The target is a polyketide cyclase from Cellulomonadaceae, possibly just one domain of it.

Target sequence: MRPVLMSRRGAPAAPAPTAHAAAGDDASGAPAAVAHRVLPLRAEDAWVLLTDMRNHVRWIPLTRMDAAPSLPVGAVFTAVSGPFATRGAPGVVDRMEVVRSVPPHTDENGPGTVGTAVYEKLGPLLLGTAELRVRPLGPDTCEATWVERVHLRGLPAAWTAPVLRPVLRAMVTFALHRVHTEVTGR

Starting binder: MTEEAKELFKAFRDAKPERPDPEYFEKFKEIVLKVNKGYSEEVRAQLRALVELMNEIYKEAKEERRRRR

Computed backbone of the complex, before any changes:
């Protein structure tokens, strides 16, 4: 009965094999943590800034990045976060593959084209997707959106979401704030 | 780096995300660190690192609830 002291009455008390069945590996299985922010930056320039993953270390604390300067579809890159990760220590690994990368286009006479980049998380612990969108709002303005859908391998997404989603939302909100500060306040 | 973590927590608090529940986090932490899902030691180390990072965020949530009492 229990190897588990599941304290529970807790609902997600799902030991198990169920984790590999349903929710875990689907982009729609974990709830989204979303932030967006208007940037006084042309969409094409924001796209270059945001999709160069090496820049992310300036916006996400306690993080190092191993990414090539150019990341076409199929490229893999890895972020590591932790108290001493910037000095090379082990940490939480967020390893991702580019599965879609379509740049934005600004059009003076219409709405233009929203840039979209989608990244699939490859584990071994963090699974799900990340997405960046850059929507033109004018010749010198855009809206950046960052979406994270994260679950942990072997655990039900519904059970882990109440602890992960608030943290992820704070992270992406903070990162977009840091982007805005960088663009405007150098 | 600690200053940047404090700024992240302020952004978390000011954005008023869905209420973090420190008691749920404590139960989460207790369970996942003992879970046996066939995790390798590498994966267990990553899980410990994740819990430590989240712990800093949830410390502030816990302090906030204490202040309301």
């Amino acid at each position: 009965m229990r190897p588990v002291l599941m304290s529970r009455r807790g609902a997600p008390a799902a030991p198990a094999p169920t984790a590999h069945a349903a929710a875990g590996d689907d982009a729609s299985g974990a709830p989204a943590a979303v932030a967006h922010r208007v940037l006084p930056l042309r969409a094409e320039d924001a796209w270059v800034l945001l999709t160069d993953m090496r820049n992310h270390v300036r916006w996400i604390p306690l993080t190092r990045m191993d990414a090539a300067p150019s990341l076409p579809v199929g490229a893999v890159f890895t972020a590591v976060s932790g108290p001493f990760a910037t000095r090379g220590a082990p940490g939480v690994v967020d390893r991702m593959e580019v599965v879609r990368s379509v740049p934005p286009h600004t059009d003076e006479n219409g709405p233009g084209t929203v840039g979209t980049a989608v990244y699939e998380k490859l584990g071994p612990l963090l699974l799900g997707t990340a997405e960046l969108r850059v929507r033109p709002l004018g010749p010198d303005t855009c809206e950046a959106t960052w979406v994270e859908r994260v679950h942990l391998r072997g655990l039900p997404a519904a059970w882990t979401a109440p602890v992960l989603r608030p943290v992820l939302r704070a992270m992406v909100t903070f990162a977009l704030h840091r982007v805005h500060t960088e663009v405007t306040g150098r | 780096m600690t200053e940047e973590a404090k700024e992240l927590f302020k952004a978390f608090r000011d954005a008023k995300p869905e209420r973090p529940d420190p008691e749920y986090f404590e139960k989460f932490k207790e369970i996942v660190l003992k879970v046996n899902k066939g995790y390798s030691e590498e994966v267990r180390a990553q899980l410990r690192a994740l819990v430590e990072l989240m712990n800093e965020i949830y410390k502030e949530a816990k302090e906030e609830r204490r202040r309301r009492r």

All structures here are computed, and every verdict on whether binding rises, falls or holds steady is a prediction rather than a measurement.

## Variant 1

How does Val32Tyr, in the binder's second helix, affect the design?

Result: It ranks worse. Valine only grazes target Leu155, whereas tyrosine packs against target Leu152 and Leu155. However, binder Ile31 loses target Trp159, which may outweigh the gain.

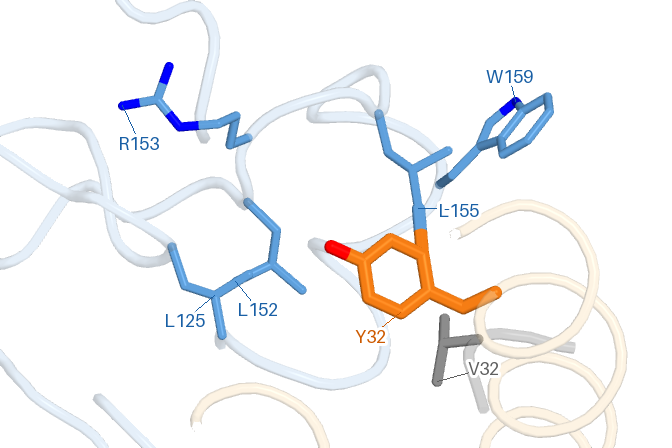
Val32Tyr near target Leu152, Leu155 and Trp159, with the old side chain gray, the new one orange and target residues blue. Throughout, dashed lines are the polar contacts of just the one model drawn; the text follows the consensus of the predictions, so the two can differ.

## Variant 2

What follows from Tyr24Met, in the same helix?

Result: Predicted binding is weaker. Tyrosine hydrogen-bonds to the backbone of target Trp159 and rests on Pro162 and Val163. Methionine, lacking both ring and hydroxyl, merely brushes Val163, and the binder shifts.

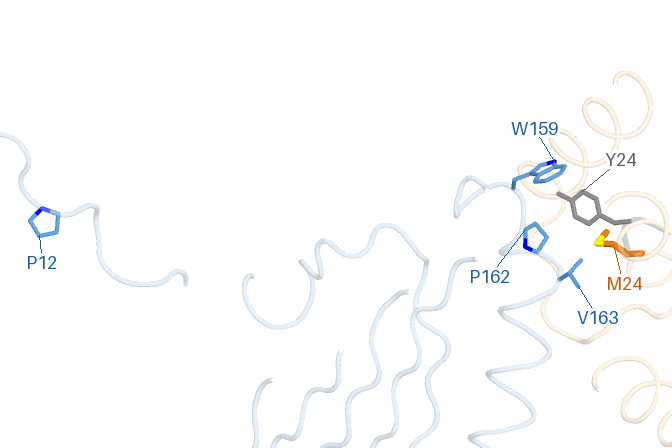
Tyr24Met with target Trp159, Pro162 and Val163.

## Variant 3

How does Arg48Ile, in the binder's third helix, compare with the starting design?

Result: The modelled interface improves, and this becomes the current lead. Neither side chain touches the target consistently, so the effect is probably indirect. The binder repositions, bringing its Ala5 and Lys6 onto target Trp159 and its Phe9 onto target Leu155, while its Tyr24 gives up the hydrogen bond.

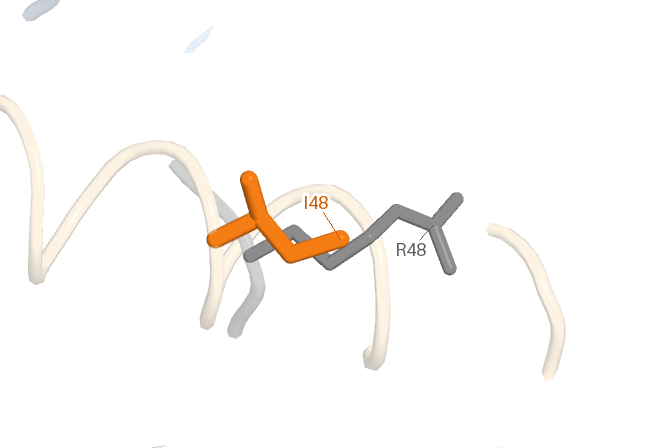
Arg48Ile, with no target residue near enough to draw.

## Variant 4

What does Leu50Lys do in the third helix?

Result: It ranks far worse. Leucine packs against target Val92, but with lysine no reliable binding arrangement emerges. Burying a charge against this nonpolar surface is the likely problem.

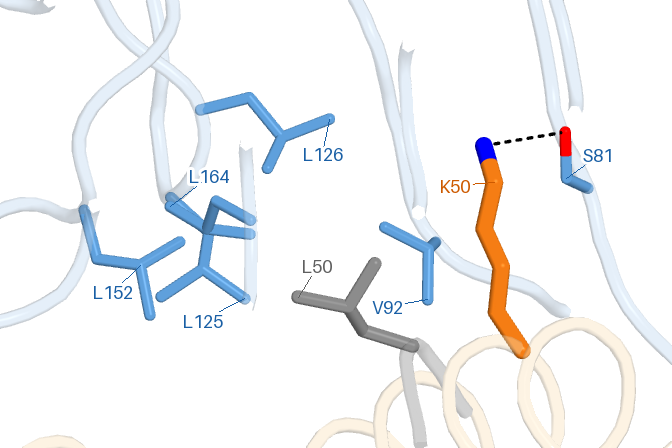
Leu50Lys among target Val92, Leu125, Leu152 and Leu164.

## Variant 5

How does the third helix respond to Glu52Trp?

Result: The replacement is predicted to destabilize the complex. Tryptophan lies against target Pro83, as glutamate does, so its bulk reaches no new partner. The binder moves, and its first helix loses contacts with target Leu155 and Trp159.

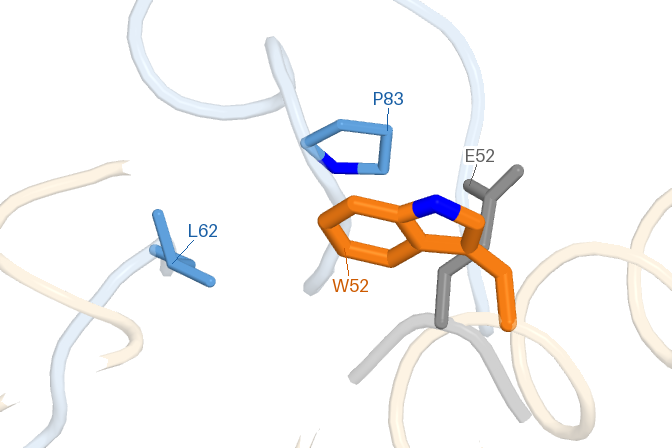
Glu52Trp beside target Leu62 and Pro83.

## Variant 6

What happens with Phe9Leu, in the binder's first helix?

Result: This variant is a poorer predicted binder. Phenylalanine packs against target Leu155 and Trp159, whereas leucine keeps no lasting contact and the binder shifts. Being hydrophobic is apparently not enough here.

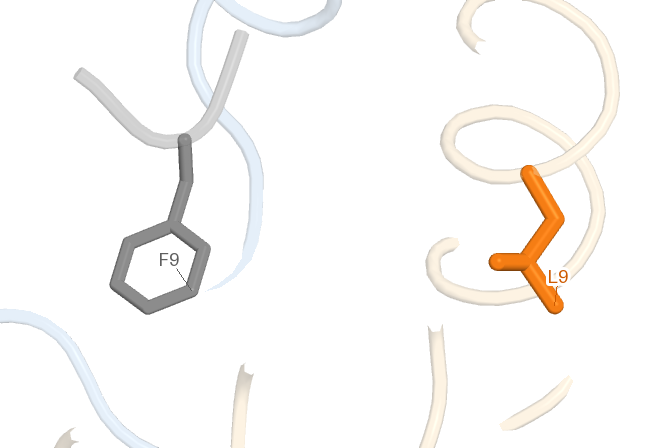
Phe9Leu, with the old binder overlaid on the new pose and no target residue in drawing range.

## Variant 7

And Phe9Lys, at the same position?

Result: The modelled interface deteriorates. Lysine loses target Leu155 and only skims Trp159. Together with the leucine variant, this suggests that the patch prefers a broad aromatic ring.

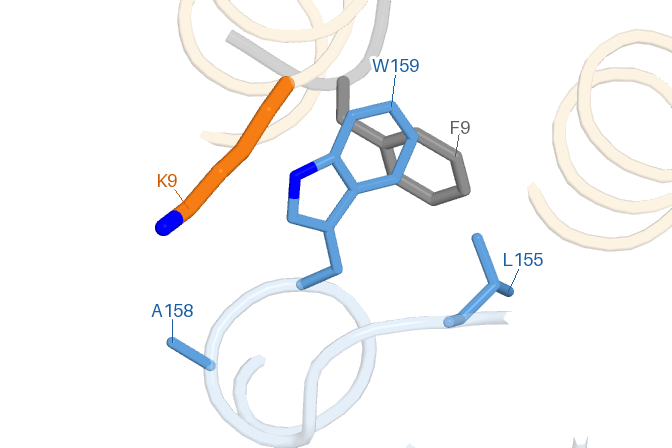
Phe9Lys with target Leu155, Ala158 and Trp159.

## Variant 8

What is the effect of Leu53Phe, in the third helix?

Result: Predicted binding is stronger, and the current lead now carries Phe53 alongside Ile48. Leucine packs only against target Ser81; phenylalanine keeps that contact and also reaches Ile60 and Met171. The larger ring seems to fill hydrophobic space that leucine leaves empty.

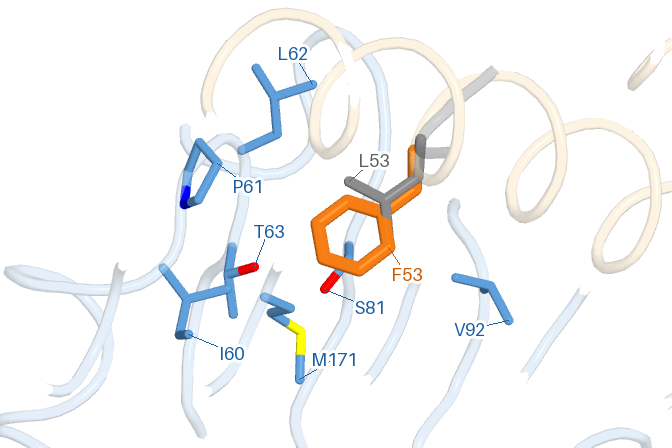
Leu53Phe among target Ile60, Ser81, Val92 and Met171.

## Variant 9

How does Glu56Phe, a turn further along, fare?

Result: It ranks worse. Both side chains lie against target Pro61 and Leu62, so the ring gains no partner. Meanwhile binder Ile57 loses target Phe174, and binder Glu64 loses a salt bridge to target Arg178, which may explain the decline.

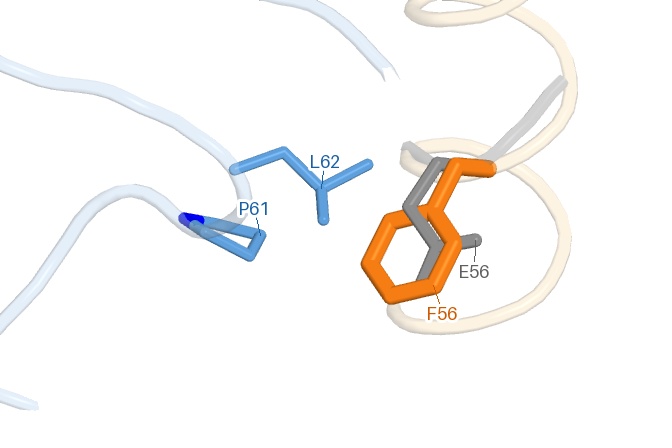
Glu56Phe beside target Pro61 and Leu62.

## Variant 10

What comes of Asn36Tyr, in the second helix?

Result: This is a better predicted binder, and Tyr36 joins the current lead. Asparagine hydrogen-bonds to the backbone of target Arg153. Tyrosine preserves such a bond while also packing against target Leu125, Arg153 and Leu155. A ring with a polar tip appears well suited to this mix of nonpolar side chains and accessible backbone.

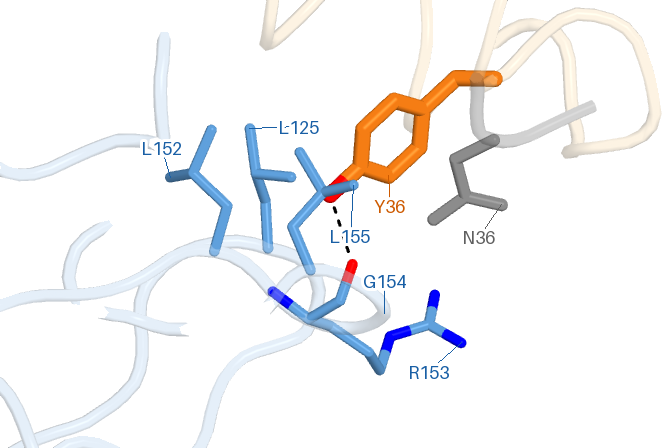
Asn36Tyr with target Leu125, Arg153 and Leu155.

## Variant 11

What does Leu33Glu change in the second helix?

Result: Predicted binding is much weaker. Neither residue makes lasting contact with the target, so direct contacts offer no explanation. Binder Lys16 and Pro20 lose target Pro162 and Pro166, respectively; perhaps the leucine supports the binder's own fold.

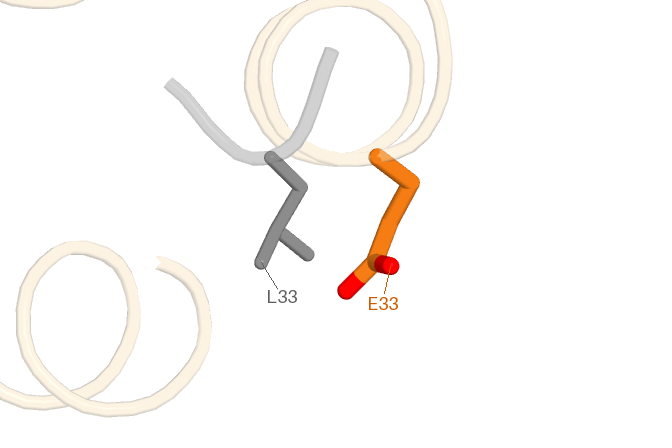
Leu33Glu, with the old binder superimposed on the new pose and no target residue close enough to show.

## Variant 12

How does Glu56Phe behave now that the current lead contains Tyr36?

Result: The modelled interface deteriorates sharply. The ring again meets only glutamate's partners, target Pro61 and Leu62, and binder Glu60 loses Pro61. In both backgrounds, phenylalanine seems to disturb neighboring contacts, though these changes hardly account for so large a drop.

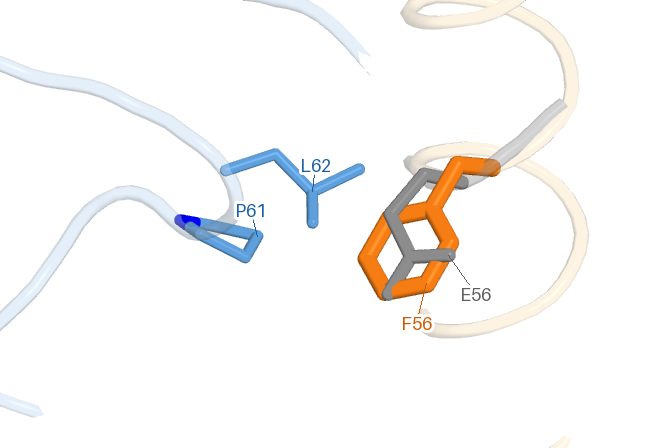
Glu56Phe next to target Pro61 and Leu62.

## Variant 13

What is the outcome of Met54Leu, in the third helix?

Result: It is predicted to destabilize the complex greatly. Methionine packs against target Val163 and Val167; leucine keeps Val167 but trades Val163 for Leu164. Binder Phe25 also loses Val163. The flexible, unbranched methionine may fit this target helix more closely.

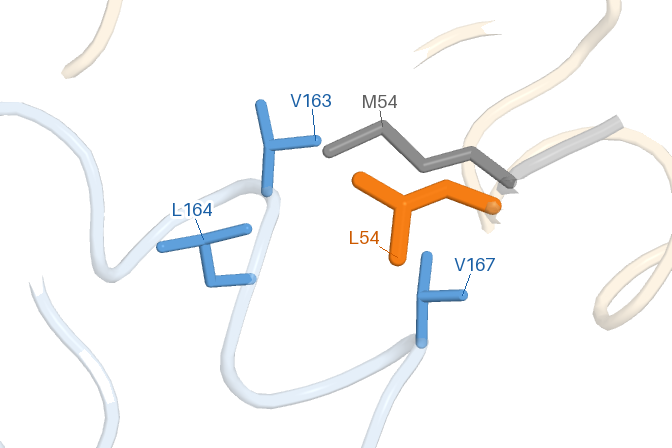
Met54Leu with target Val163, Leu164 and Val167.

## Variant 14

Where does Glu52Met, also in the third helix, leave the design?

Result: It ranks far worse. Methionine fails to hold glutamate's contact with target Pro83, and the binder shifts, its Met1 and Lys6 leaving target Trp159. Tryptophan also displaces the binder, so glutamate here may help set its orientation.

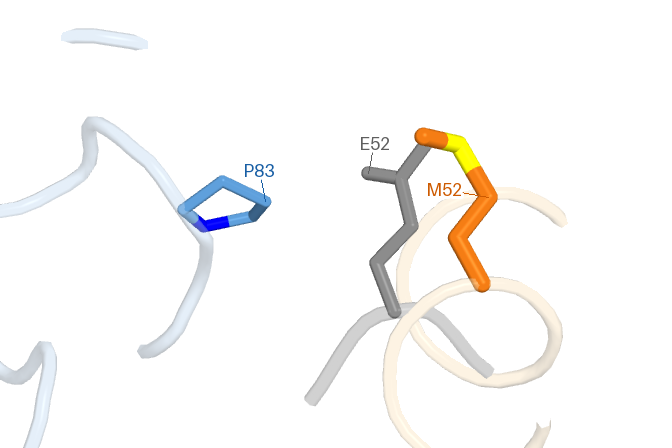
Glu52Met beside target Pro83.

## Variant 15

How does Arg13Val, in the first helix, compare with the current lead?

Result: This is a much poorer predicted binder. Valine keeps arginine's contact with target Pro162 and adds Val163, but binder Phe12 loses Val163 and binder Met1 loses target Trp159. Valine's low helix propensity might also contribute.

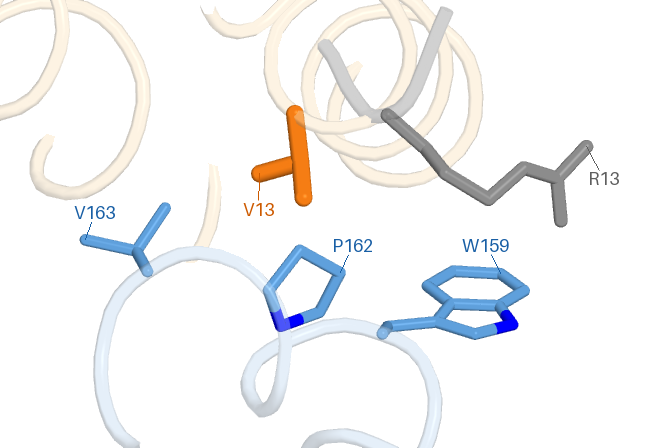
Arg13Val with target Trp159, Pro162 and Val163.

## Variant 16

What happens with Glu60Leu, further along the third helix?

Result: Predicted binding weakens greatly. Glutamate packs against target Pro61 and Phe174 and forms a salt bridge with Arg178. Leucine retains only Pro61. With no contacts changing elsewhere, the lost charge pair and Phe174 packing are the likely causes.

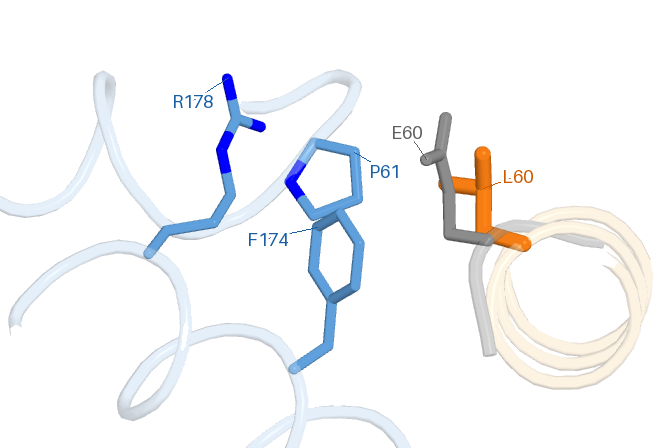
Glu60Leu with target Pro61, Phe174 and Arg178.

## Variant 17

What does Ala49Trp do in the third helix?

Result: The modelled interface deteriorates markedly. Alanine sits against target Gly91 and Val92, while tryptophan just grazes Val92 and the binder is displaced. There is probably too little room for its large ring system.

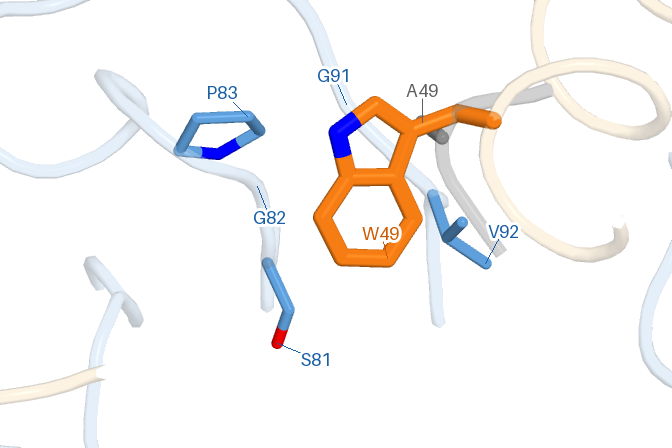
Ala49Trp near target Pro83, Gly91 and Val92.

## Variant 18

How does Lys16Leu, in the loop after the binder's first helix, fare?

Result: It ranks far worse. Lysine rests on target Pro162, whereas leucine meets target Ala170 in a shifted complex. Binder Met1 and Lys6 lose target Trp159, suggesting that lysine helps keep the first helix in place.

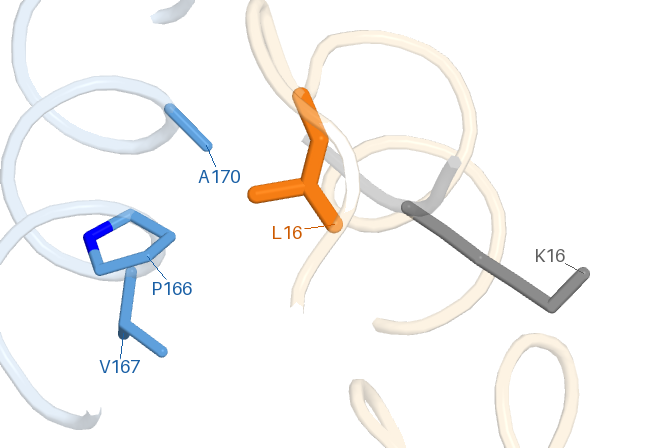
Lys16Leu near target Pro166, Val167 and Ala170, with the old binder overlaid on the new pose.

## The overall best design

The best design combines Arg48Ile, Leu53Phe and Asn36Tyr. It ranks far better than the starting binder, and its interface is predicted with confidence.

Final binder: MTEEAKELFKAFRDAKPERPDPEYFEKFKEIVLKVYKGYSEEVRAQLIALVEFMNEIYKEAKEERRRRR

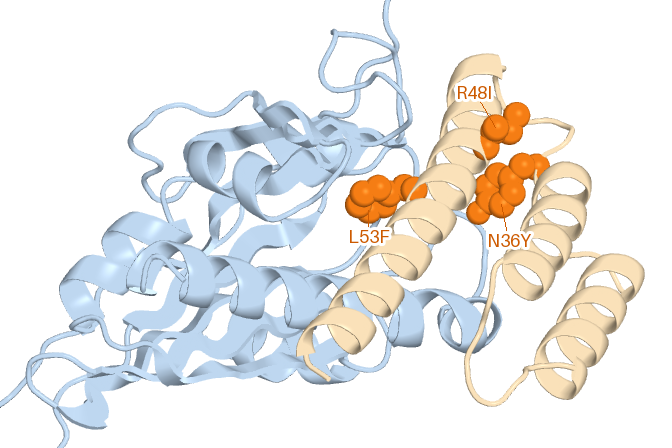
The whole final complex, with the target pale blue, the binder pale orange and the side chains that differ from the start as orange spheres.

## What this target wants

The predictions favor a largely hydrophobic interface with aromatic rings at particular binder positions: Phe9 against target Leu155 and Trp159, Phe53 reaching target Ile60 and Met171, and Tyr36 combining packing with a hydrogen bond to the backbone of target Arg153. Binder Tyr24 and Met54 are preferred against target Val163. By target Val92, the binder does best with a small residue at position 49 and a nonpolar one at 50.

The models also favor some charged binder residues: Glu60 paired with target Arg178, Glu52 and Glu56 beside the target's loops, and Arg13 and Lys16 at target Pro162. Away from direct contact, they prefer the binder's hydrophobic Leu33 and Ile48.

The predictions argue against burying a charge at binder position 50, adding bulky rings at 32, 49, 52 or 56, and making the charged interface positions nonpolar. A larger side chain tends to help when it reaches new target surface while preserving the contacts that matter around it.